# Substitutions in an antibody Fv modelled against an Exiguobacterium group-specific protein

The antibody covers a surface of the Exiguobacterium group-specific protein built from several helical segments and nearby loops, where charged side chains lie among aliphatic and aromatic ones. All structures and outcomes described here come from computation, and no affinity has been measured.

Target sequence, possibly a single domain: MKLYIASRFDHTLTVRWLRDELRLRGHDLTYDWTMNDRAEDPEALRNIGLSEFEAVQQADAFVLVLPAGKSSHVELGVALATNRPIYLCMPDATYFTGPLASTFYHIGRTTPCFGTKEEWLTQIIADRSPEEQLTS

Starting Fv: VH: EVKLVESGGGLVQPGGSLRLSCATSGFTLSSAIMAWVRQPPGKALEWLAFIINGSKDSTTDYSASVKGRFTISRDNSQSILYLQMNTLRAEDSATYYCARVSDFDEIYEYWGQGTLVTVSA VL: QVLMTQTPLSLPVSLGDQASISCRSSQSLEDSDGMTDLEWYLQKPGQSPKLLIYKASNRASGVPDRFSGSGSGTDFTLKISRVEAEDLGVYYCFQGWYPPQTFGGGTKLEIK

Backbone model:
């Protein structure tokens, strides 16, 4: 399975952890923005933007680690419009139904995953595994 | 209550090695993002390394000043974080702190009291 | 790497005074979403650092409301409305936006 994981820059360590754990299980990312240098010029921004826009559309699943920023929510919109399975990873339900929630968390093929990063990973793997899908 | 206790500091000659320990309690070490930060006498704090526990291999990151010389690791069964310091230099003399880093915001939320390392001929 | 410059280096005060500490970064700490990635830590004498303020203006749990943080871009301020004895120590600003993470040089808050 190939995934795209979106979040803010201050979740970089958590996103890298998810990447590494998914790779151990035979999965990979369509694009790893956590390895990018910070870009300021228009040409570098355009190249990164094109790569991310394409990578979301090519992903088998889209993962959003909340709270997240404006660019991550644009990517959520791309995933919704292309009917990708979406996993919303959150510490608790206040991000899903509280003042921080977006209406776009409640449409499309979205699945909320609450708790720790380990619990998010367990839920994503359970949902995408043929053997674990048979038990659910 | 979260508790972090560093140990293993002391005097060491240039080119020597030292292993620092950080005993942790009040949280599950295997679920935490951990860091080492140092403070030379009378100077600012300097980040050294991060570690996140993986199911097989840990995810790590190092500052350029210590990369290749220092290794962050841990023993989850004993709840101990380590910093292996090799090829020590005079500029490595500092108080060394372990810290727990938040999963969200990457903030140092808990710190130990520190252990002093002195590198002197 | 991002340089974090604090002023003043030493701030002598009387108890009950207002104190103001400045931090300047060599690059903007504001991301494309307008979120600011700047923290303030206090290191009391003989103690390890403790978080006071995160994301420029949010007080950490248990921090009194006499502490306030403000600023954006490259210029940031920590204010203490009425200094108490427990507030004495060295204040550090910190950025985690640009690797490597960097701390400011510190501002010592001390009694006149």
């Amino acid at each position: 399975m190939k995934l795209y994981i979106a979040s803010r820059f201050d979740h970089t360590l958590t996103v890298r952890w998810l990447r590494d754990e998914l790779r151990l299980r035979g999965h990979d990312l369509t694009y790893d923005w956590t390895m990018n240098d910070r870009a300021e010029d228009p040409e570098a921004l355009r190249n990164i933007g094109l790569s991310e826009f394409e990578a979301v559309q090519q992903a088998d699943a889209f993962v959003l680690v909340l709270p997240a920023g404006k660019s991550s929510h644009v990517e959520l919109g791309v995933a919704l419009a292309t009917n990708r399975p979406i996993y919303l990873c959150m510490p608790d339900a206040t991000y899903f139904t509280g003042p921080l929630a977006s209406t776009f968390y409640h449409i499309g093929r979205t699945t909320p995953c609450f708790g720790t990063k380990e619990e998010w990973l367990t839920q994503i793997i359970a949902d995408r595994s043929p053997e674990e899908q048979l038990t659910s | 209550e979260v508790k972090l206790v560093e140990s293993g500091g002391g005097l060491v000659q240039p080119g020597g090695s030292l292993r620092l320990s950080c005993a942790t309690s009040g949280f599950t070490l295997s679920s935490a993002i951990m860091a080492w930060v140092r403070q030379p006498p009378g100077k600012a704090l300097e980040w050294l390394a991060f570690i996140i526990n993986g199911s097989k291999d840990s995810t790590t990151d190092y500052s350029a000043s210590v990369k290749g010389r220092f290794t962050i690791s841990r023993d989850n069964s004993q709840s101990i974080l380590y910093l292996q310091m090799n090829t020590l230099r005079a500029e490595d003399s500092a108080t060394y702190y372990c810290a727990r880093v938040s999963d969200f915001d990457e903030i140092y939320e808990y710190w130990g009291q520190g252990t002093l390392v002195t590198v002197s001929a | 790497q991002v340089l974090m410059t604090q002023t003043p280096l030493s701030l002598p005060v009387s108890l009950g005074d207002q104190a103001s500490i400045s931090c300047r970064s060599s690059q903007s700490l504001e991301d494309s979403d307008g979120m600011t990635d700047l923290e303030w830590y206090l290191q009391k004498p003989g103690q390890s650092p403790k978080l006071l303020i995160y994301k420029a203006s949010n007080r950490a749990s248990g921090v009194p409301d006499r502490f306030s943080g403000s600023g954006s871009g490259t210029d940031f301020t920590l204010k203490i409305s009425r200094v108490e004895a427990e507030d004495l120590g060295v204040y550090y600003c910190f950025q985690g936006w640009y690797p490597p993470q960097t701390f400011g040089g510190g501002t010592k808050l001390e009694i006149k």

Numbering runs sequentially along each chain. Antibody residues are labelled heavy-chain or light-chain, and unlabelled residues belong to the target. Each mutant is built from and compared with the reference, the best design up to that point.

## 1. Heavy-chain position 50

Heavy-chain phenylalanine 50 to arginine replaces a CDR-H2 ring that rests against Leu13. The modelled interface deteriorates sharply, and the starting design remains the reference. The mutant cannot be placed reliably on the target, possibly because a charged group is a poor partner for leucine.

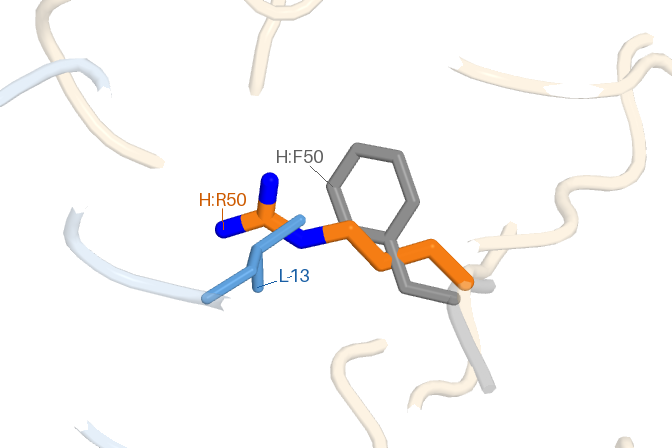
Heavy-chain phenylalanine 50 to arginine, overlaid on the earlier pose near Leu13, with the old side chain gray, the new one orange and target residues blue. Throughout, dashed lines are the polar contacts of just the one model drawn; the text follows the consensus of the predictions, so the two can differ.

## 2. Heavy-chain position 53 and light-chain position 99

Heavy-chain asparagine 53 to serine is combined with light-chain proline 99 to glutamate in CDR-L3. The asparagine's backbone hydrogen-bonds to Trp17, while the proline has no consistent partner.

The modelled interface improves, and this mutant becomes the reference. The serine lies against Asp20 and hydrogen-bonds to Glu21, and the glutamate forms a salt bridge with Arg16, although heavy-chain Lys56 leaves Leu24. Both new residues find suitable partners, so the credit cannot be divided.

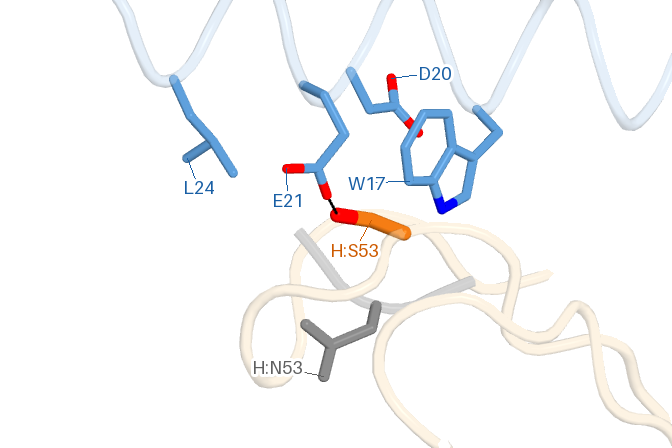
Heavy-chain asparagine 53 to serine near Trp17, Asp20, Glu21 and Leu24, with the earlier binder overlaid on the mutant's pose.

## 3. Heavy-chain position 105

Heavy-chain aspartate 105 to serine removes a CDR-H3 carboxylate that pairs with Arg8 but also sits near Asp10. The prediction is essentially unchanged, and the reference stands. Serine only grazes Asp10 and His11, so the lost attraction and the relieved repulsion may roughly cancel.

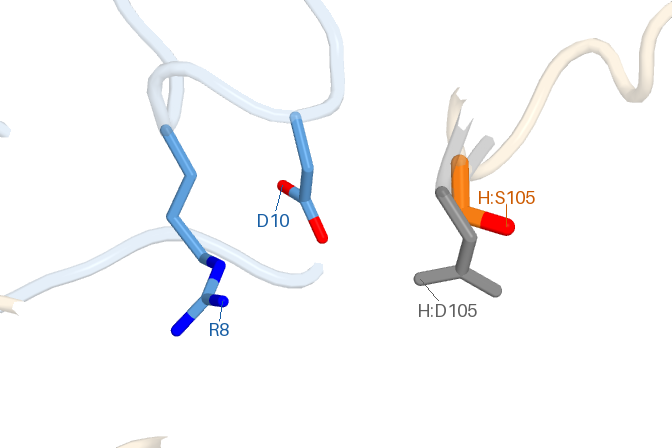
Heavy-chain aspartate 105 to serine, with Arg8 and Asp10.

## 4. Heavy-chain position 59 and light-chain position 33

This mutant carries heavy-chain threonine 59 to histidine and light-chain aspartate 33 to tyrosine. The threonine hydrogen-bonds to Asp20. The aspartate, in CDR-L1, lies against Gly69 and Lys70 and hydrogen-bonds to the Lys70 backbone.

The result is a large predicted loss. Histidine makes only glancing contact with Arg16 and Asp20. Tyrosine touches Lys70 and hydrogen-bonds to Ser71, but neither it nor light-chain Ser32 keeps a hydrogen bond with Lys70. Either bulkier residue could be responsible.

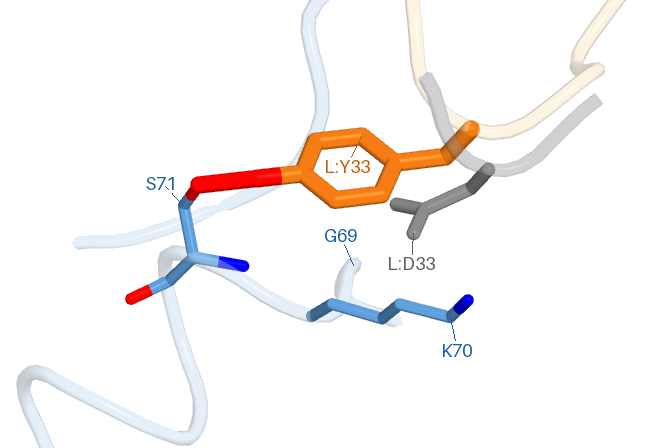
Light-chain aspartate 33 to tyrosine, with Gly69, Lys70 and Ser71.

## 5. Light-chain position 33

Light-chain aspartate 33 to leucine alters the same Gly69 and Lys70 contact, this time alone. The modelled interaction gets much weaker. Leucine scarcely reaches Lys70, and neighbouring light-chain Ser32 loses its backbone hydrogen bond to that residue. Leucine resembles aspartate in shape but cannot accept a hydrogen bond, which suggests that the carboxylate holds CDR-L1 in place.

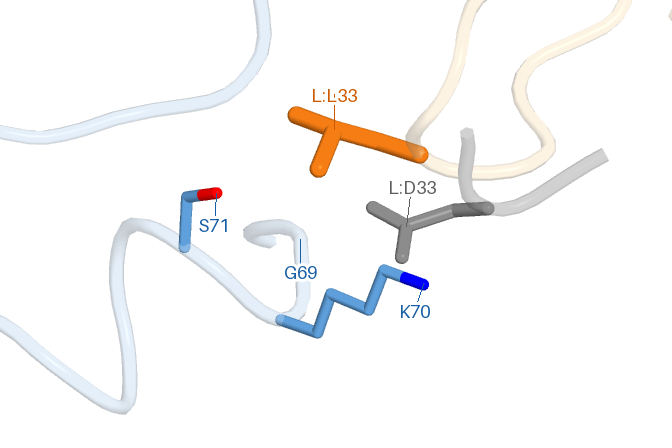
Light-chain aspartate 33 to leucine beside Gly69, Lys70 and Ser71.

## 6. Heavy-chain position 104

Heavy-chain phenylalanine 104 to tryptophan enlarges a CDR-H3 ring nestled among His11, Pro91 and Trp120. The modelled interface is about as good as before, and the substitution is not kept. Tryptophan retains Pro91 and Trp120, reaches Met90 and makes a backbone hydrogen bond to His11. The site apparently has room for a larger ring without rewarding it.

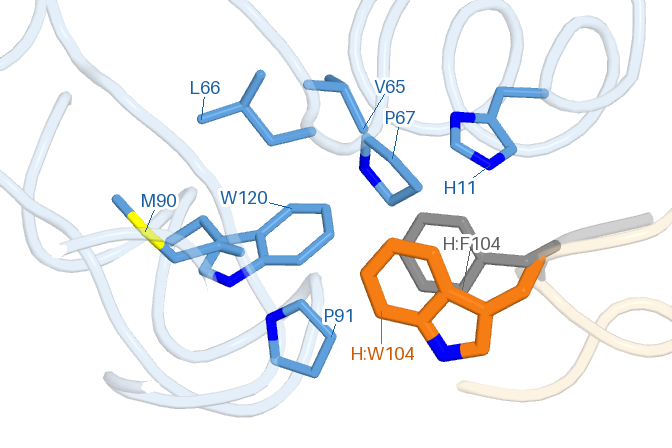
Heavy-chain phenylalanine 104 to tryptophan among His11, Pro67, Met90, Pro91 and Trp120.

## 7. Heavy-chain position 103 and light-chain position 33

Heavy-chain aspartate 103 to glutamate accompanies light-chain aspartate 33 to leucine. The former aspartate forms a salt bridge with Lys117 and a backbone hydrogen bond to Thr14, while the latter engages Gly69 and Lys70.

The pair is expected to hurt badly. The pose shifts, leaving the leucine brushing Pro67 and Leu100, and the glutamate keeps Lys117 but loses Thr14. Since the leucine alone causes a large predicted loss, little can be concluded about the glutamate.

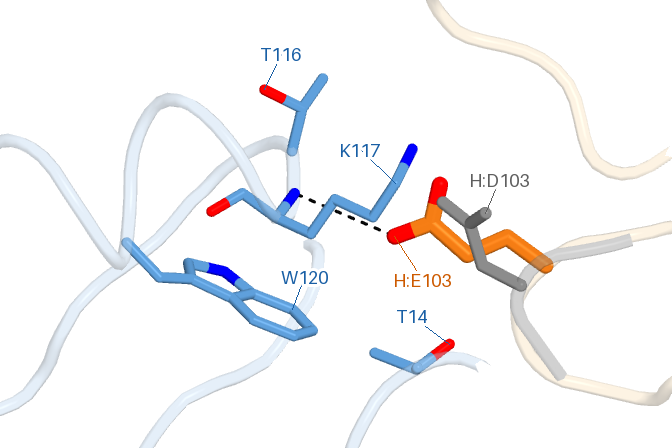
Heavy-chain aspartate 103 to glutamate, with Thr14, Thr116, Lys117 and Trp120.

## 8. Heavy-chain position 52 and light-chain position 32

Heavy-chain isoleucine 52 to phenylalanine is paired with light-chain serine 32 to lysine. The isoleucine fits against Leu13, Arg16 and Trp17, and the serine's backbone hydrogen-bonds to Lys70.

The modelled interface deteriorates markedly. Phenylalanine loses Trp17, while lysine rests on Ser71 without the Lys70 bond. A flat ring may fit less well than a branched chain, and a positive charge may be unwelcome near Lys70, but the effects are not separated.

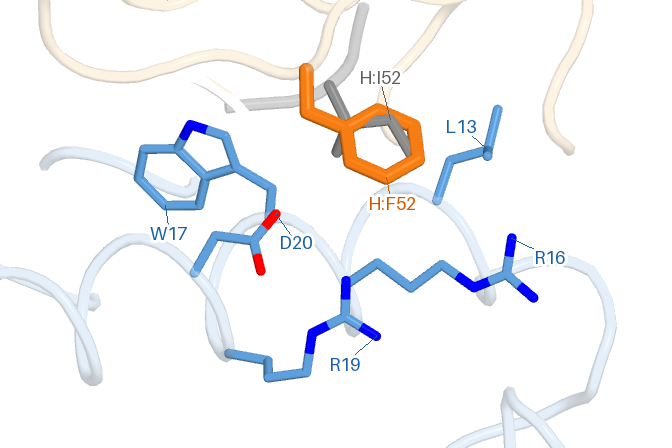
Heavy-chain isoleucine 52 to phenylalanine, with Leu13, Arg16, Trp17 and Asp20.

## 9. Heavy-chain positions 33 and 53

Heavy-chain isoleucine 33 to valine shortens a CDR-H1 side chain touching Leu13, and heavy-chain serine 53 to glutamine lengthens one touching Asp20 and Glu21. A large predicted loss follows. No dependable pose emerges, so contacts cannot explain it. Thinner packing at Leu13 and crowding near Asp20 are both possible.

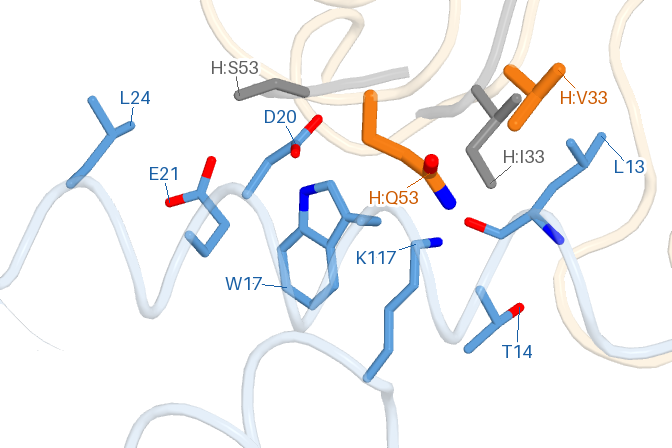
Heavy-chain serine 53 to glutamine and isoleucine 33 to valine, with Leu13, Trp17, Asp20 and Glu21.

## 10. Heavy-chain position 59

Heavy-chain threonine 59 to serine removes a methyl group from a residue that both packs against and hydrogen-bonds to Asp20. The modelled interaction holds steady, and threonine stays. Serine gives up the packing but keeps the hydrogen bond, suggesting that the hydroxyl is the useful part.

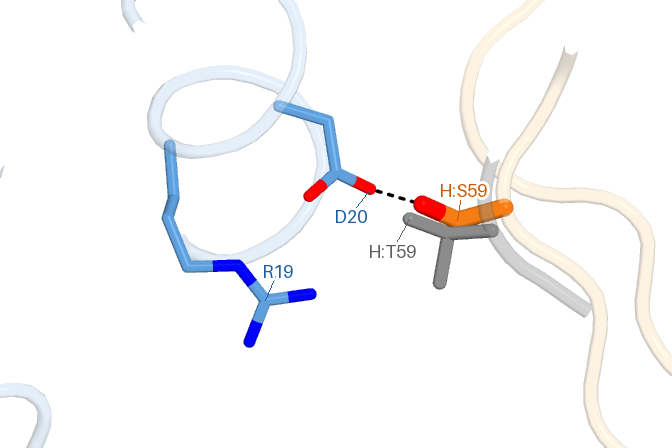
Heavy-chain threonine 59 to serine near Arg19 and Asp20.

## 11. Heavy-chain positions 52 and 55

Heavy-chain isoleucine 52 to aspartate comes with heavy-chain serine 55 to tryptophan. The isoleucine contacts Leu13, Arg16 and Trp17, and the serine's backbone hydrogen-bonds to Glu21.

Together they are expected to hurt severely, and the mutant's placement is uncertain. Burying a carboxylate against Leu13 and Trp17 would probably be costly, though the bulky tryptophan could also interfere.

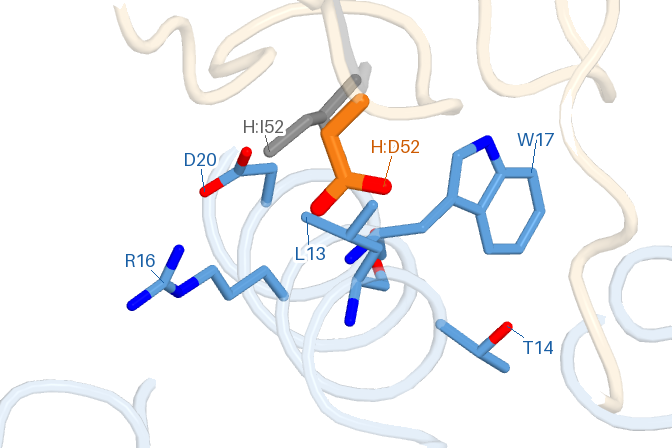
Heavy-chain isoleucine 52 to aspartate, overlaid on the earlier pose near Leu13, Arg16, Trp17 and Asp20.

## 12. Heavy-chain positions 52 and 104

The substitutions are heavy-chain isoleucine 52 to threonine, at the Leu13, Arg16 and Trp17 patch, and heavy-chain phenylalanine 104 to tyrosine, beside His11, Pro91 and Trp120.

The modelled interaction becomes far weaker. Tyrosine preserves those ring contacts, whereas threonine merely skims Leu13 and Asp20. Lost hydrophobic packing by the smaller, polar threonine is the likelier cause.

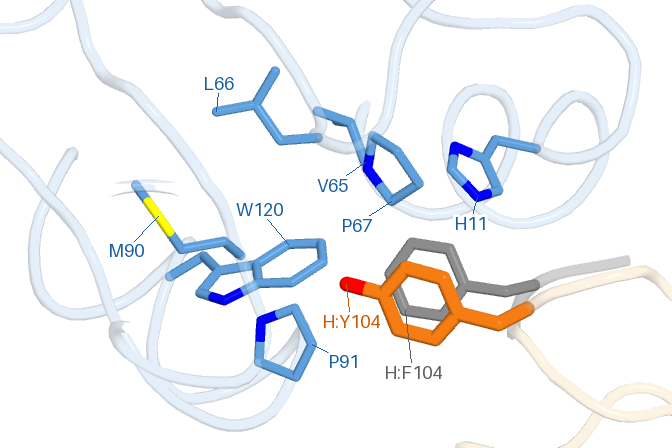
Heavy-chain phenylalanine 104 to tyrosine, with His11, Pro67, Pro91 and Trp120.

## 13. Light-chain position 32

Light-chain serine 32 to glutamate changes a residue whose backbone hydrogen-bonds to Lys70. This brings a predicted gain, and the mutant becomes the reference.

Glutamate keeps that bond, packs against Lys70 and Ser71, and adds hydrogen bonds to both their backbones and to the Ser71 side chain. These residues begin a helix, where exposed backbone amides often welcome a carboxylate, which plausibly explains the improvement.

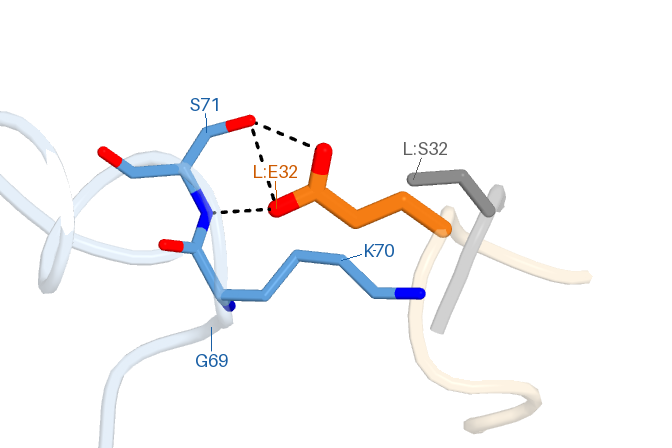
Light-chain serine 32 to glutamate beside Gly69, Lys70 and Ser71.

## 14. Heavy-chain positions 31 and 104

Heavy-chain serine 31 to glycine is combined with heavy-chain phenylalanine 104 to tyrosine. The serine hydrogen-bonds to Glu118 and, through its backbone, to Lys117. The ring touches His11, Pro67, Pro91 and Trp120.

The prediction shows no clear change, and neither substitution is kept. Glycine retains only the Lys117 bond, and tyrosine keeps Pro91 and Trp120. The Glu118 contact seems dispensable, and the tolerance of tyrosine here points further toward the threonine as the problem in mutant 12.

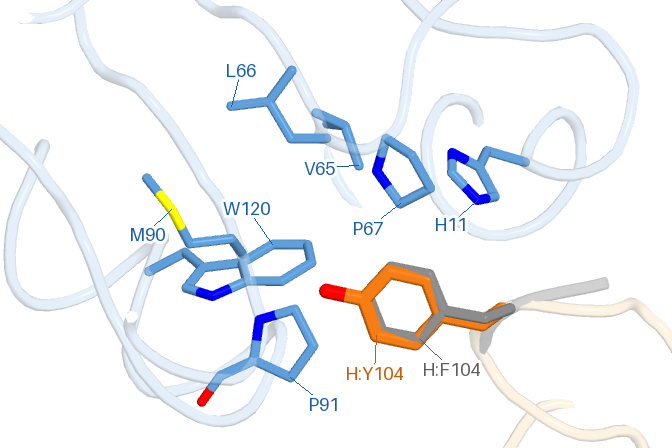
Heavy-chain phenylalanine 104 to tyrosine among His11, Pro67, Met90, Pro91 and Trp120.

## 15. Light-chain positions 32 and 33

Light-chain glutamate 32 to histidine and light-chain aspartate 33 to serine replace both carboxylates facing Gly69, Lys70 and Ser71. The modelled interface deteriorates greatly. Histidine hardly meets Ser71, serine simply rests against Lys70, and neither hydrogen-bonds to the target. Neutral polar groups appear unable to stand in for the acidic pair.

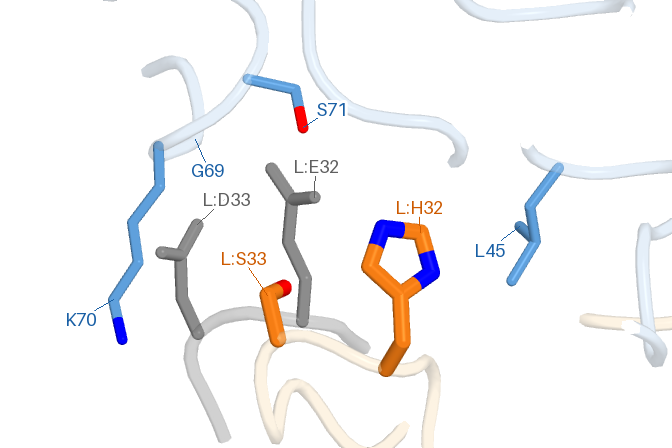
Light-chain glutamate 32 to histidine and aspartate 33 to serine, with Gly69, Lys70 and Ser71.

## 16. Heavy-chain position 55 and light-chain position 31

Heavy-chain serine 55 to glutamate is joined by light-chain aspartate 31 to serine. The original serine hydrogen-bonds to Glu21 and touches Leu24, while the aspartate lightly contacts Arg8.

The predicted loss is large. Neither new residue holds a stable contact, and light-chain Glu32 loses its backbone hydrogen bond to Lys70. Glu21 may repel the new glutamate, or the removed aspartate may have supported the shape of CDR-L1.

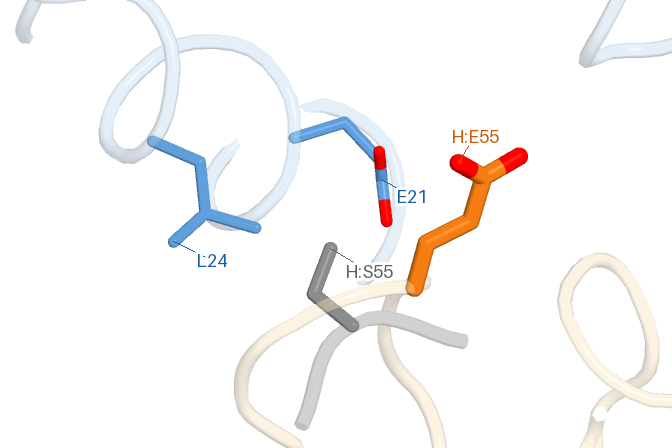
Heavy-chain serine 55 to glutamate, with Glu21 and Leu24.

## 17. Heavy-chain position 106 and light-chain position 97

Heavy-chain glutamate 106 to aspartate is paired with light-chain tryptophan 97 to phenylalanine. The glutamate touches Asp10 and Leu13 and hydrogen-bonds to the backbones of Thr12 and Leu13. The tryptophan contacts Phe9, Asp10 and Arg38.

The modelled interaction gets stronger, and both substitutions are kept. Aspartate trades the earlier hydrogen bonds for a backbone-to-backbone bond with Asp10, while phenylalanine retains Phe9 and Arg38. Heavy-chain Ile33 gains Trp17 and Lys117, although heavy-chain Asp105 loses its salt bridge to Arg8. Smaller side chains may let the antibody settle more snugly, but these mixed changes identify no single cause.

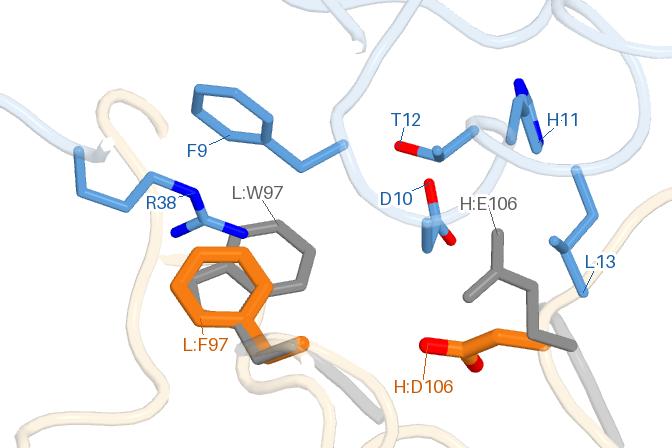
Heavy-chain glutamate 106 to aspartate and light-chain tryptophan 97 to phenylalanine, with Phe9, Asp10, Thr12, Leu13 and Arg38.

## The final design and what the target favors

Mutant 17 is the best design overall, with a confidently modelled interface and a large predicted gain over the start. It carries the introduced heavy-chain Ser53 and Asp106 and light-chain Glu32, Phe97 and Glu99.

Final Fv: VH: EVKLVESGGGLVQPGGSLRLSCATSGFTLSSAIMAWVRQPPGKALEWLAFIISGSKDSTTDYSASVKGRFTISRDNSQSILYLQMNTLRAEDSATYYCARVSDFDDIYEYWGQGTLVTVSA VL: QVLMTQTPLSLPVSLGDQASISCRSSQSLEDEDGMTDLEWYLQKPGQSPKLLIYKASNRASGVPDRFSGSGSGTDFTLKISRVEAEDLGVYYCFQGFYEPQTFGGGTKLEIK

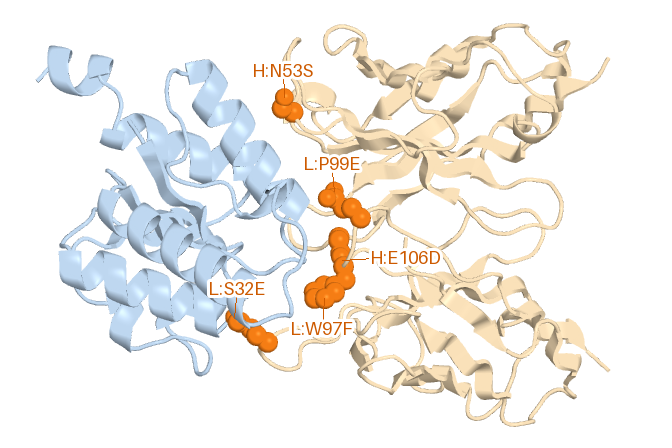
The final complex, with the target pale blue, the binder pale orange and side chains that differ from the start as orange spheres.

The predictions favor hydrophobic cover for Leu13 and Trp17, supplied by heavy-chain Ile33, Phe50 and Ile52, and an aromatic ring at heavy-chain position 104 against Pro91 and Trp120. They also favor carboxylates at light-chain positions 32 and 33 that hydrogen-bond to the backbone around Lys70 and Ser71, a preference supported by single substitutions at both positions.

Small hydroxyl residues at heavy-chain positions 53, 55 and 59 suit the surface around Asp20 and Glu21. Heavy-chain Asp103 and light-chain Glu99 complement Lys117 and Arg16, and light-chain Phe97 and Tyr98 cover Phe9 and Arg38, though their individual contributions are not isolated. The salt bridge to Arg8 appears optional.

The predictions argue against charged or polar groups on the Leu13 patch and against losing the CDR-L1 carboxylates. Less certainly, since the evidence comes from paired substitutions, they disfavor bulky or acidic side chains facing Asp20 and Glu21 and a positive charge beside Lys70.